# Fitting a helical minibinder to a Fusarium CENP-V/GFA domain

The site considered here, on a CENP-V/GFA domain-containing protein from Fusarium, poses a problem of mixed chemistry. Aromatic and aliphatic side chains lie among acidic and basic ones, spread over strands, loops and helices. A binder has to cover the nonpolar surface while leaving the charged groups access to a partner or to water.

Target sequence: MPKQESPAPSSITGGCLCGAIRYTINFTAKFPWPPVSSSCQCTMCRKWTSSLVAQFLILSPEQLTPALNTFPSFKEYTSSPGRFRGFCSDCGTSISWRSADYTPIFDLYLGTLDEEWLVGGETGKTLAIPNGTQYWLQNAIEGVTDQLKGGREYLTEGPDGLRDLDSTPKTTLDSFSSNAS

Starting binder, 63 residues: QTKEEIVEEFAELIEKAWGGGSDERFLLEMKALFDNAKSREQAEYLLEEIKKHIREKDEEDLR

Folding the sequences together gives this model.
Amino acid sequence: MPKQESPAPSSITGGCLCGAIRYTINFTAKFPWPPVSSSCQCTMCRKWTSSLVAQFLILSPEQLTPALNTFPSFKEYTSSPGRFRGFCSDCGTSISWRSADYTPIFDLYLGTLDEEWLVGGETGKTLAIPNGTQYWLQNAIEGVTDQLKGGREYLTEGPDGLRDLDSTPKTTLDSFSSNAS
Amino acid sequence: QTKEEIVEEFAELIEKAWGGGSDERFLLEMKALFDNAKSREQAEYLLEEIKKHIREKDEEDLR
């Protein structure tokens, strides 16, 4: 009996609560598995997701099939100048965040992934354990929301405070392999 | 260009974009993507994206 080796999936799936929005995230050599997973505990993220910790993937729109804006129920709320929070207008599911300043990337909330990718295997750990950035740990609830380990951890007081927070060590040679073919 | 040179150049460009007034959240997300790059191809792609961003930002500074 083969033991479950967790091969890198070529794609993962998700959508909103009501099913009006259904997406596939594709992984390629340009955007390989695993994706970057990050978190935020700022007030806006808490209110937007109705959760104590917002967890999300940093993706390129070209990784999603179909594009989110092709769904009639996909709408965006402008939460501050140049910042757009995507949601399903039929069921209210919070889906995404993006900045007008740089459109080749956006954030997609982990809670919209189908349960088969989150529960019952190693894929869920890969997706949920941060390897990117944990924002706003200053707001963490001691002993409760400060238990995730991974990524670069920032205390920051708000958008303006991120600049002054000296982060953990820079990318080392071990962050990526040399270009072995 | 060596792996070390790619890493140093990306760090310099992030600081340049920061000093040029680019959005902090965007820069940190680009940094997270770069820190997790698993190949030279991926790292070079991200390096070119930050360069492109800086060029586009400079052009927008006309108003």
């Amino acid at each position: 009996m083969p033991k479950q080796e967790s091969p890198a999936p070529s794609s993962i799936t998700g959508g909103c609560l009501c099913g009006a929005i259904r997406y596939t995230i594709n992984f390629t050599a340009k955007f390989p598995w695993p994706p970057v997973s990050s978190s935020c505990q700022c007030t806006m993220c808490r209110k937007w997701t109705s959760s104590l910790v917002a967890q999300f993937l940093i993706l390129s729109p070209e990784q999603l099939t179909p594009a989110l804006n092709t769904f009639p129920s996909f709408k965006e709320y402008t939460s501050s100048p140049g910042r757009f929070r995507g949601f399903c207008s039929d069921c209210g599911t919070s889906i995404s965040w993006r900045s007008a300043d740089y459109t080749p990337i956006f954030d997609l909330y982990l809670g919209t992934l189908d349960e088969e990718w989150l529960v019952g295997g190693e894929t869920g750990k890969t997706l949920a354990i941060p390897n990117g950035t944990q924002y706003w740990l200053q707001n963490a609830i001691e002993g409760v929301t400060d238990q995730l380990k991974g990524g670069r951890e920032y205390l920051t007081e708000g958008p303006d405070g991120l600049r002054d927070l000296d982060s953990t060590p820079k990318t080392t040679l071990d962050s990526f392999s040399s270009n072995a073919s | 260009q060596t792996k070390e040179e790619i890493v140093e150049e990306f760090a310099e460009l992030i600081e340049k974009a920061w000093g040029g007034g680019s959005d902090e959240r965007f820069l940190l997300e680009m940094k997270a993507l770069f820190d997790n790059a698993k190949s030279r191809e991926q790292a070079e792609y991200l390096l070119e994206e930050i360069k492109k961003h800086i060029r586009e930002k400079d052009e927008e500074d006309l108003r």

All structures and binding outcomes described here come from computation, not laboratory measurement.

The starting design, which is the first running best, lays its second helix across the site. Binder R25 pairs with target D107, binder F26 rests on target Y102 and I105, and binder L33 meets target V36 and I58. Each variant is made from the running best and compared with it.

## Variant 1: E4D, A37G and E41L

Calculations indicate that E4D, A37G and E41L together strongly disfavor complex formation. In the running best, binder E4 has no steady contact, loop residue A37 rests on target F176, and binder E41 grazes target A29. The variant cannot be placed reliably on the target. Glycine may loosen the loop, but its effect cannot be separated from the other two changes.

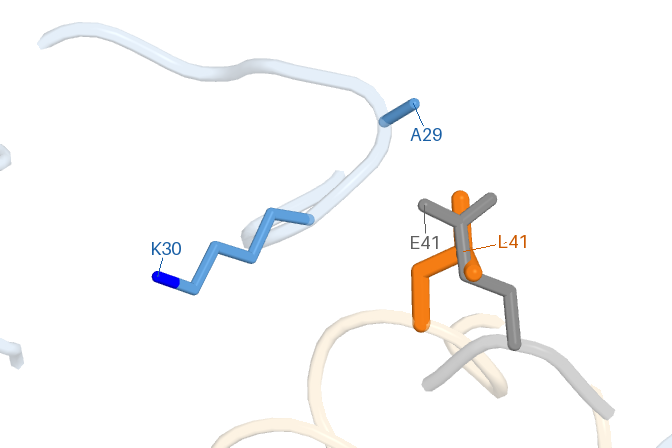
E41L is overlaid on the earlier pose near target A29 and K30, with the old side chain gray, the new one orange and target residues blue. In every panel, a dashed line is a polar contact in that particular model; the discussion ignores those that don't recur across predictions.

## Variant 2: R25L, A37V and S39I

With R25L, A37V and S39I in place, predicted binding is far worse. Binder R25 lies against target W97 and Y135 while forming its salt bridge with D107. Leucine offers nonpolar surface but no charge, a plausible reason why no dependable pose emerges. The other changes put branched side chains into the binder loop beside target F176 and may also contribute.

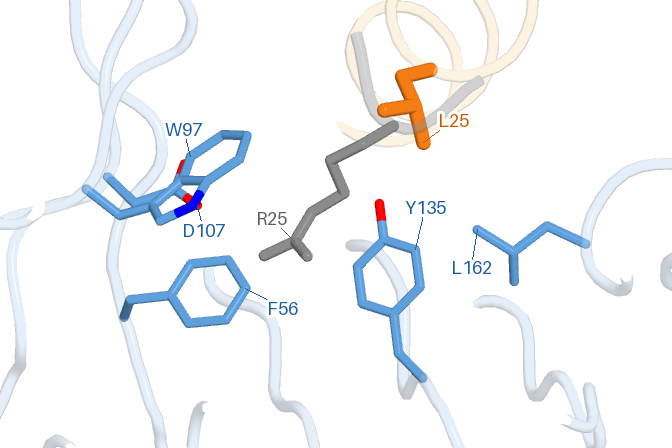
R25L is overlaid on the earlier pose among target F56, W97, D107 and Y135.

## Variant 3: E29K, D35V and Y45M

With E29K, D35V and Y45M, the binder is expected to bind much less tightly. Binder E29, on helix 2, touches target I58 close to the like charge of D107, so lysine looks attractive on paper. However, D35V removes a salt bridge to target R152, and Y45M removes a ring lying on target K30 and F31. The resulting pose is too uncertain to show which change matters most.

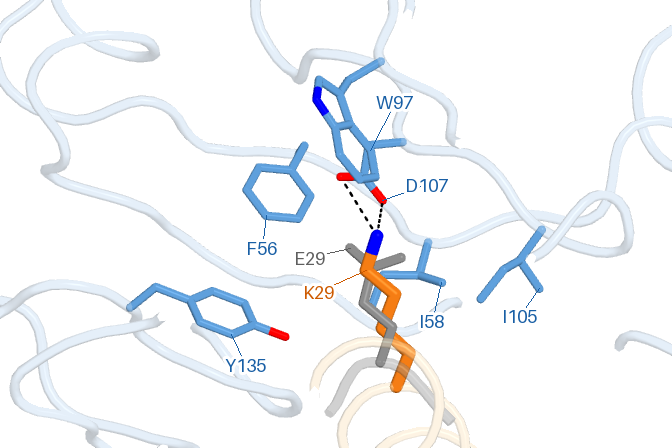
E29K is shown with target I58, W97, D107 and Y135.

## Variant 4: E29I, S39A and E41K

The calculations weigh heavily against complex formation with E29I, S39A and E41K. Isoleucine removes the binder's negative charge near target D107 and could in principle suit target I58, yet no clear binding arrangement appears. Binder S39 and E41 only brush the target beforehand, so the contacts do not explain the size of the loss.

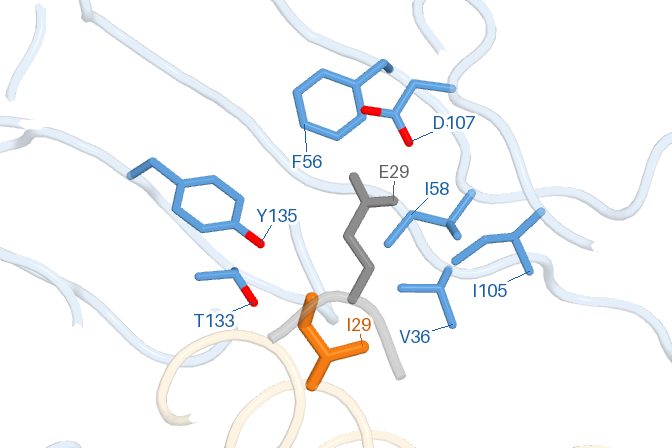
E29I is overlaid on the earlier pose near target V36, I58, I105 and D107.

## Variant 5: E29V and F34W

Carrying E29V and F34W, the binder is modelled as binding far worse. Valine shortens the side chain facing target I58, and tryptophan enlarges a helix 2 residue that has no steady target contact. Again the pose is unresolved. The recurring loss suggests that binder E29 is useful despite its acidic neighbor, although it has not been changed alone.

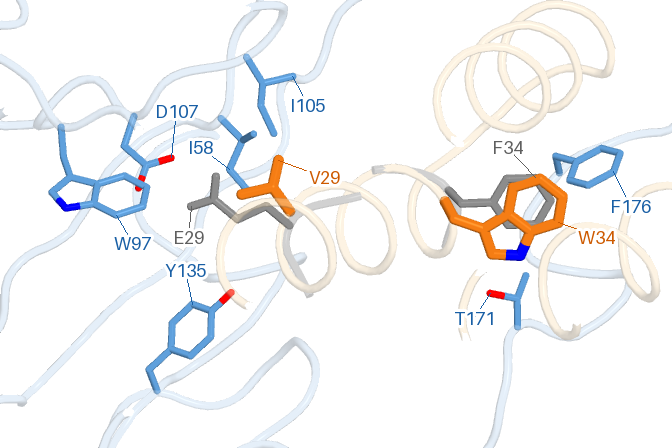
E29V and F34W are overlaid on the earlier pose with target I58, D107, T171 and F176.

## Variant 6: W18G and E49P

With W18G and E49P, the binder is expected to bind less tightly. Binder W18, on helix 1, covers target L162 and R163, whereas glycine makes no lasting contact. On helix 3, E49P trades a hydrogen bond to target Y102 for contact with target P104, and the pose shifts. Glycine and proline both tend to destabilize helices, which may add to the cost.

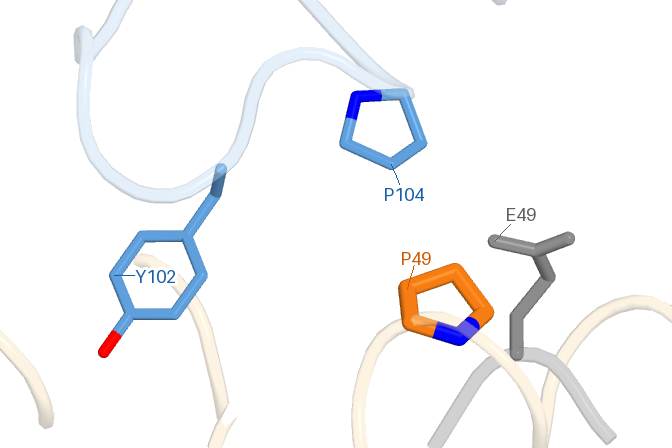
E49P is shown beside target Y102 and P104.

## Variant 7: W18S, A37W and K38T

Calculations indicate that W18S, A37W and K38T are roughly neutral toward complex formation. Binder position 18 gives up target L162 and R163, and binder position 37 leaves target F176. The pose shifts, with binder T38 lightly touching target P32 and W33. The lost contacts therefore seem dispensable in this combination. The starting design remains the running best.

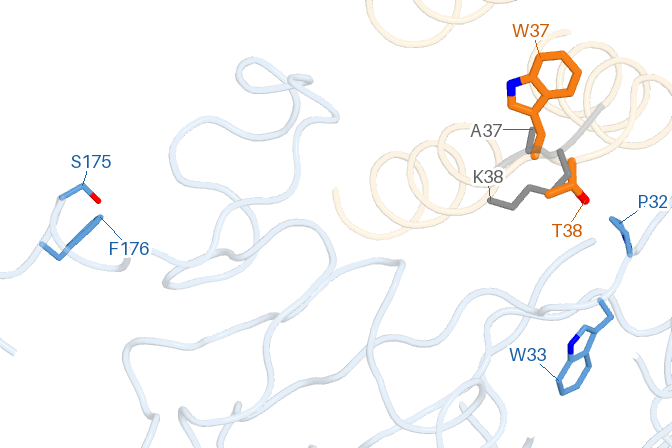
K38T and A37W are shown with target P32, W33, S175 and F176.

## Variant 8: F26R, K31E and E49P

With F26R, K31E and E49P in place, the binder is predicted to bind far worse. K31E could relieve repulsion from target R152, but F26R puts a charge where a ring lies on target Y102 and I105, and proline again enters helix 3. No trustworthy pose results. Lost nonpolar packing and helix strain plausibly outweigh any electrostatic benefit.

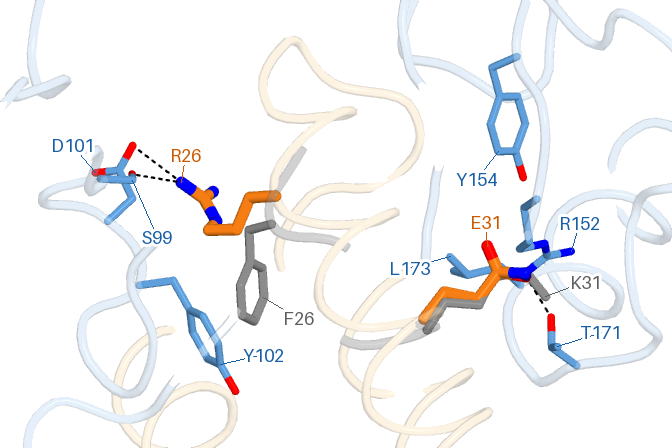
K31E and F26R are shown with target D101, Y102, R152 and Y154.

## Variant 9: E29Y and S39D

Much weaker binding is expected with E29Y and S39D. Tyrosine brings a bulky ring to the position facing target I58, while aspartate adds charge to the binder loop near target F176. The variant finds no well-defined placement. Basic, aliphatic and aromatic replacements for binder E29 all accompany large losses, so removing its negative charge appears insufficient to improve the fit.

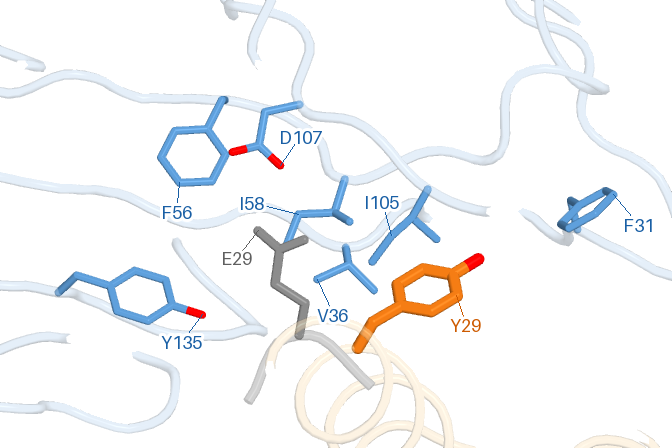
E29Y is shown among target F56, I58, D107 and Y135.

## Variant 10: E15R and Q42A

Calculations indicate that E15R and Q42A favor complex formation. Binder position 15, on helix 1, has no steady target contact before or after. On helix 3, alanine keeps glutamine's contact with target P32, and a small, helix-favoring side chain may suit that nonpolar ring better.

Elsewhere, binder D23 escapes the like charge of target D101 and meets target Y102, while binder E49 loses its hydrogen bond to Y102. Neither change can be credited alone. Both are carried forward in the new running best.

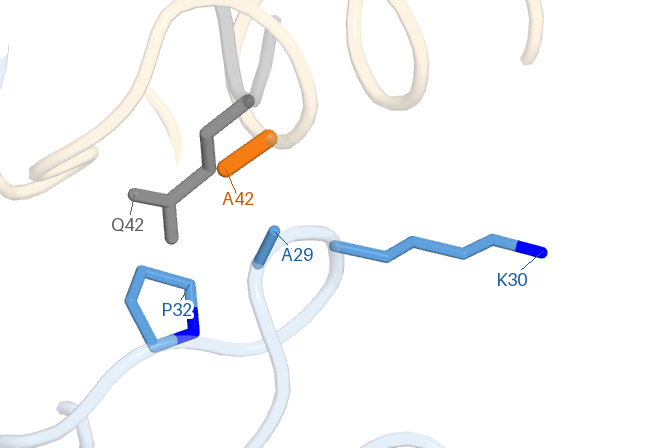
Q42A is shown beside target A29, K30 and P32.

## Variant 11: L33F, F34H and N36E

With L33F, F34H and N36E in place, modelled binding is far worse. In the running best, binder L33 fits against target V36 and I58, and binder F34 meets target T172. Binder N36 hydrogen-bonds to the backbone of target N131. The variant has no reliable pose, perhaps because phenylalanine crowds a leucine-sized space or because glutamate cannot donate a hydrogen bond as asparagine does.

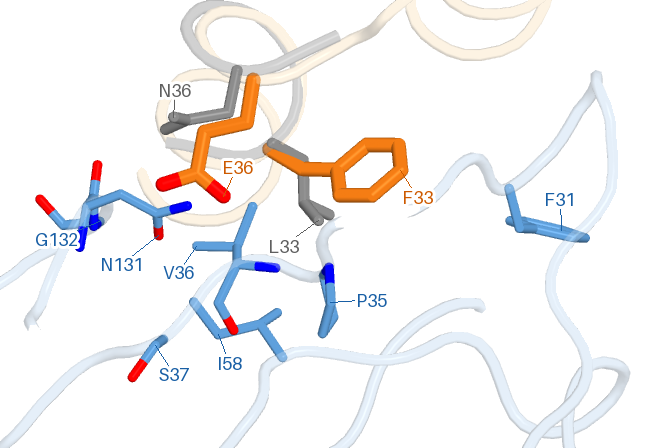
L33F and N36E are overlaid on the earlier pose near target V36, I58, N131 and G132.

## Variant 12: R25V, A37W and S39Y

With R25V, A37W and S39Y, the binder is expected to bind much less tightly. Binder R25 now pairs with both D107 and E157 of the target, which valine cannot do. Binder S39 hydrogen-bonds to the backbone of target A29, a bond that the much longer tyrosine is unlikely to reproduce. No convincing pose remains. Since A37W is tolerated in variant 7, the other two changes are the likelier causes.

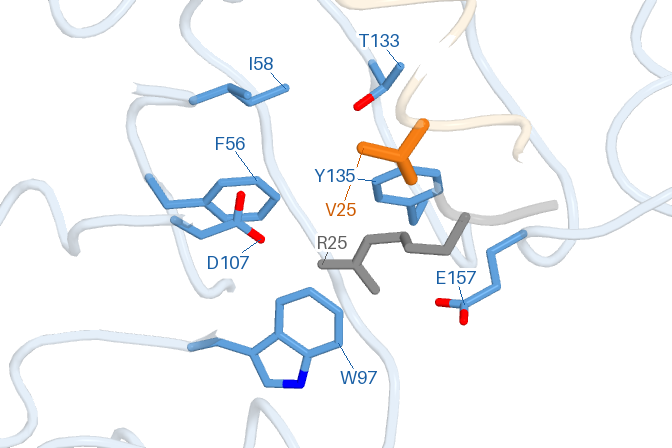
R25V is overlaid on the earlier pose among target W97, D107, Y135 and E157.

## Variant 13: I6N and D35P

By calculation, I6N and D35P strongly disfavor the complex. Binder I6 has no steady target contact, and D35 only skims target T172 and S175 in this running best, so contacts alone say little about why the pose becomes uncertain. The damage may be internal, since asparagine could weaken the nonpolar packing of helix 1 and proline could distort helix 2.

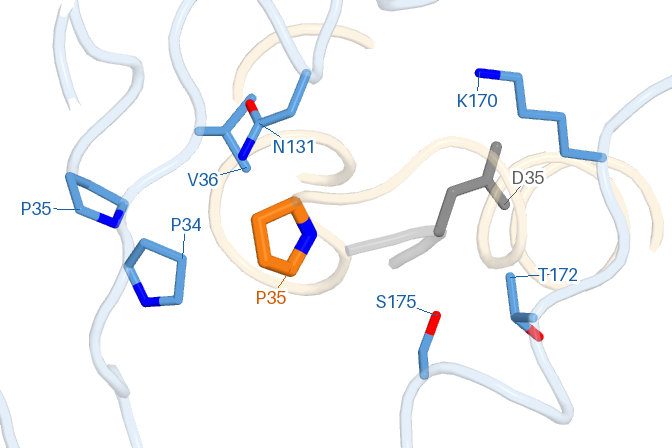
D35P is overlaid on the earlier pose near target N131, K170, T172 and S175.

## Variant 14: K16R, W18A and E24M

With K16R, W18A and E24M in place, the binder is predicted to bind better. Binder E24, on helix 2, touches target G158 and P159, whereas methionine lies along E157, G158 and L162. Binder position 18 exchanges target L162 for L165, and position 16 still has no steady contact. Binder L28 and K31 also gain contacts with target G161 and D164, respectively.

A flexible, uncharged side chain, together with removal of the bulky indole, may let this helical part of the target sit closer. All three changes pass into the running best.

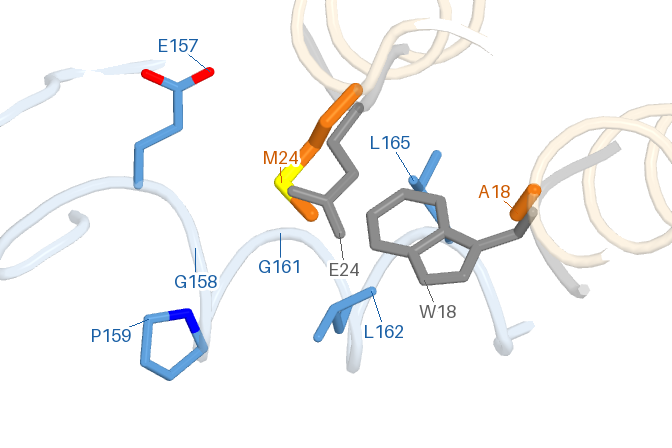
E24M and W18A are shown with target E157, G158, L162 and L165.

## Variant 15: R15W, R25K and D35W

A much looser complex is expected with R15W, R25K and D35W. Binder R15 by now touches target D166, and its replacement hydrogen-bonds to that residue and covers target L162 and L165. Binder K25 keeps target W97 but loses Y135, and pairs with D107 instead of E157. D35W gives up a salt bridge to target R152 and packing on P169 for glancing contacts.

The pose shifts, drawing binder L27 and L28 off target L165 and L28 off target Y154. These losses apparently outweigh the new contacts, and the running best is unchanged.

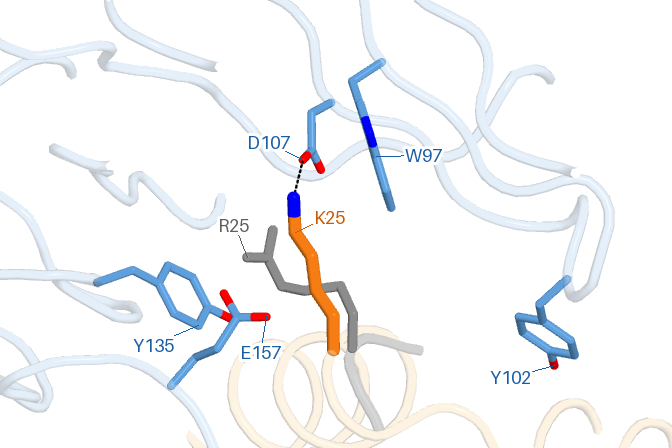
R25K is shown with target W97, D107, Y135 and E157.

## Variant 16: K38T, S39T and I50M

Calculations indicate that K38T, S39T and I50M favor complex formation. In the binder loop, T39 preserves serine's hydrogen bond to the backbone of target A29 and adds contact with target P32. Binder T38 exchanges lysine's packing on target P32 and P34 for light contacts with P32, W33, T172 and L173. Binder position 50, on helix 3, has no steady contact in either form.

Threonine's pairing of a hydroxyl with a methyl group at position 39 offers a plausible explanation, although no variant isolates it. All three changes are carried forward.

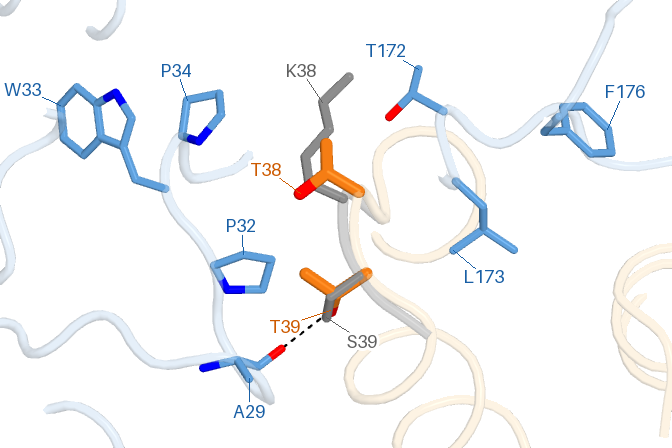
K38T and S39T are shown with target A29, P32, W33, T172 and L173.

## The resulting design

Variant 16 is the best design overall, with far better predicted binding than the start and a confidently modelled interface. It carries E15R, K16R, W18A, E24M, K38T, S39T, Q42A and I50M.

Final sequence: QTKEEIVEEFAELIRRAAGGGSDMRFLLEMKALFDNATTREAAEYLLEEMKKHIREKDEEDLR

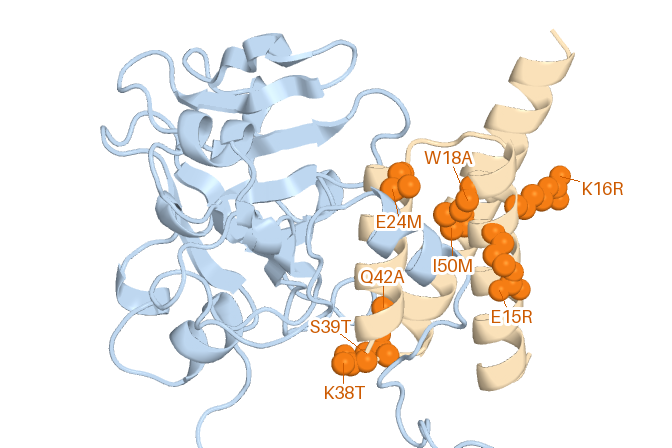
The whole final complex is shown with the target pale blue, the binder pale orange and side chains that differ from the start as orange spheres.

## What this target wants from a binder

The predictions favor an interface carried by binder helix 2, with nonpolar side chains along its length. Binder F26 and M30 meet target I105, binder L33 covers target V36 and I58, and binder M24, L27 and L28 lie against the target's helical stretch around L162 and L165.

Among these, the favored designs keep specific polar groups. Binder R25 combines contact with target W97 and Y135 with a salt bridge to a nearby acid. Binder D35 pairs with target R152 in the final complex, and binder N36 hydrogen-bonds to target N131. Glutamate also appears preferred at binder position 29, for reasons the contacts leave unclear. Toward the edges, the predictions favor modest side chains: alanine at binder positions 18 and 42, and a small hydroxyl-bearing residue at 39 to reach the target backbone.

Because every variant combines changes, these preferences remain inferences. Within that limit, the predictions argue against replacing binder R25, E29 or D35, introducing charge at 26 or 36, enlarging L33, or placing proline in the binder's helices.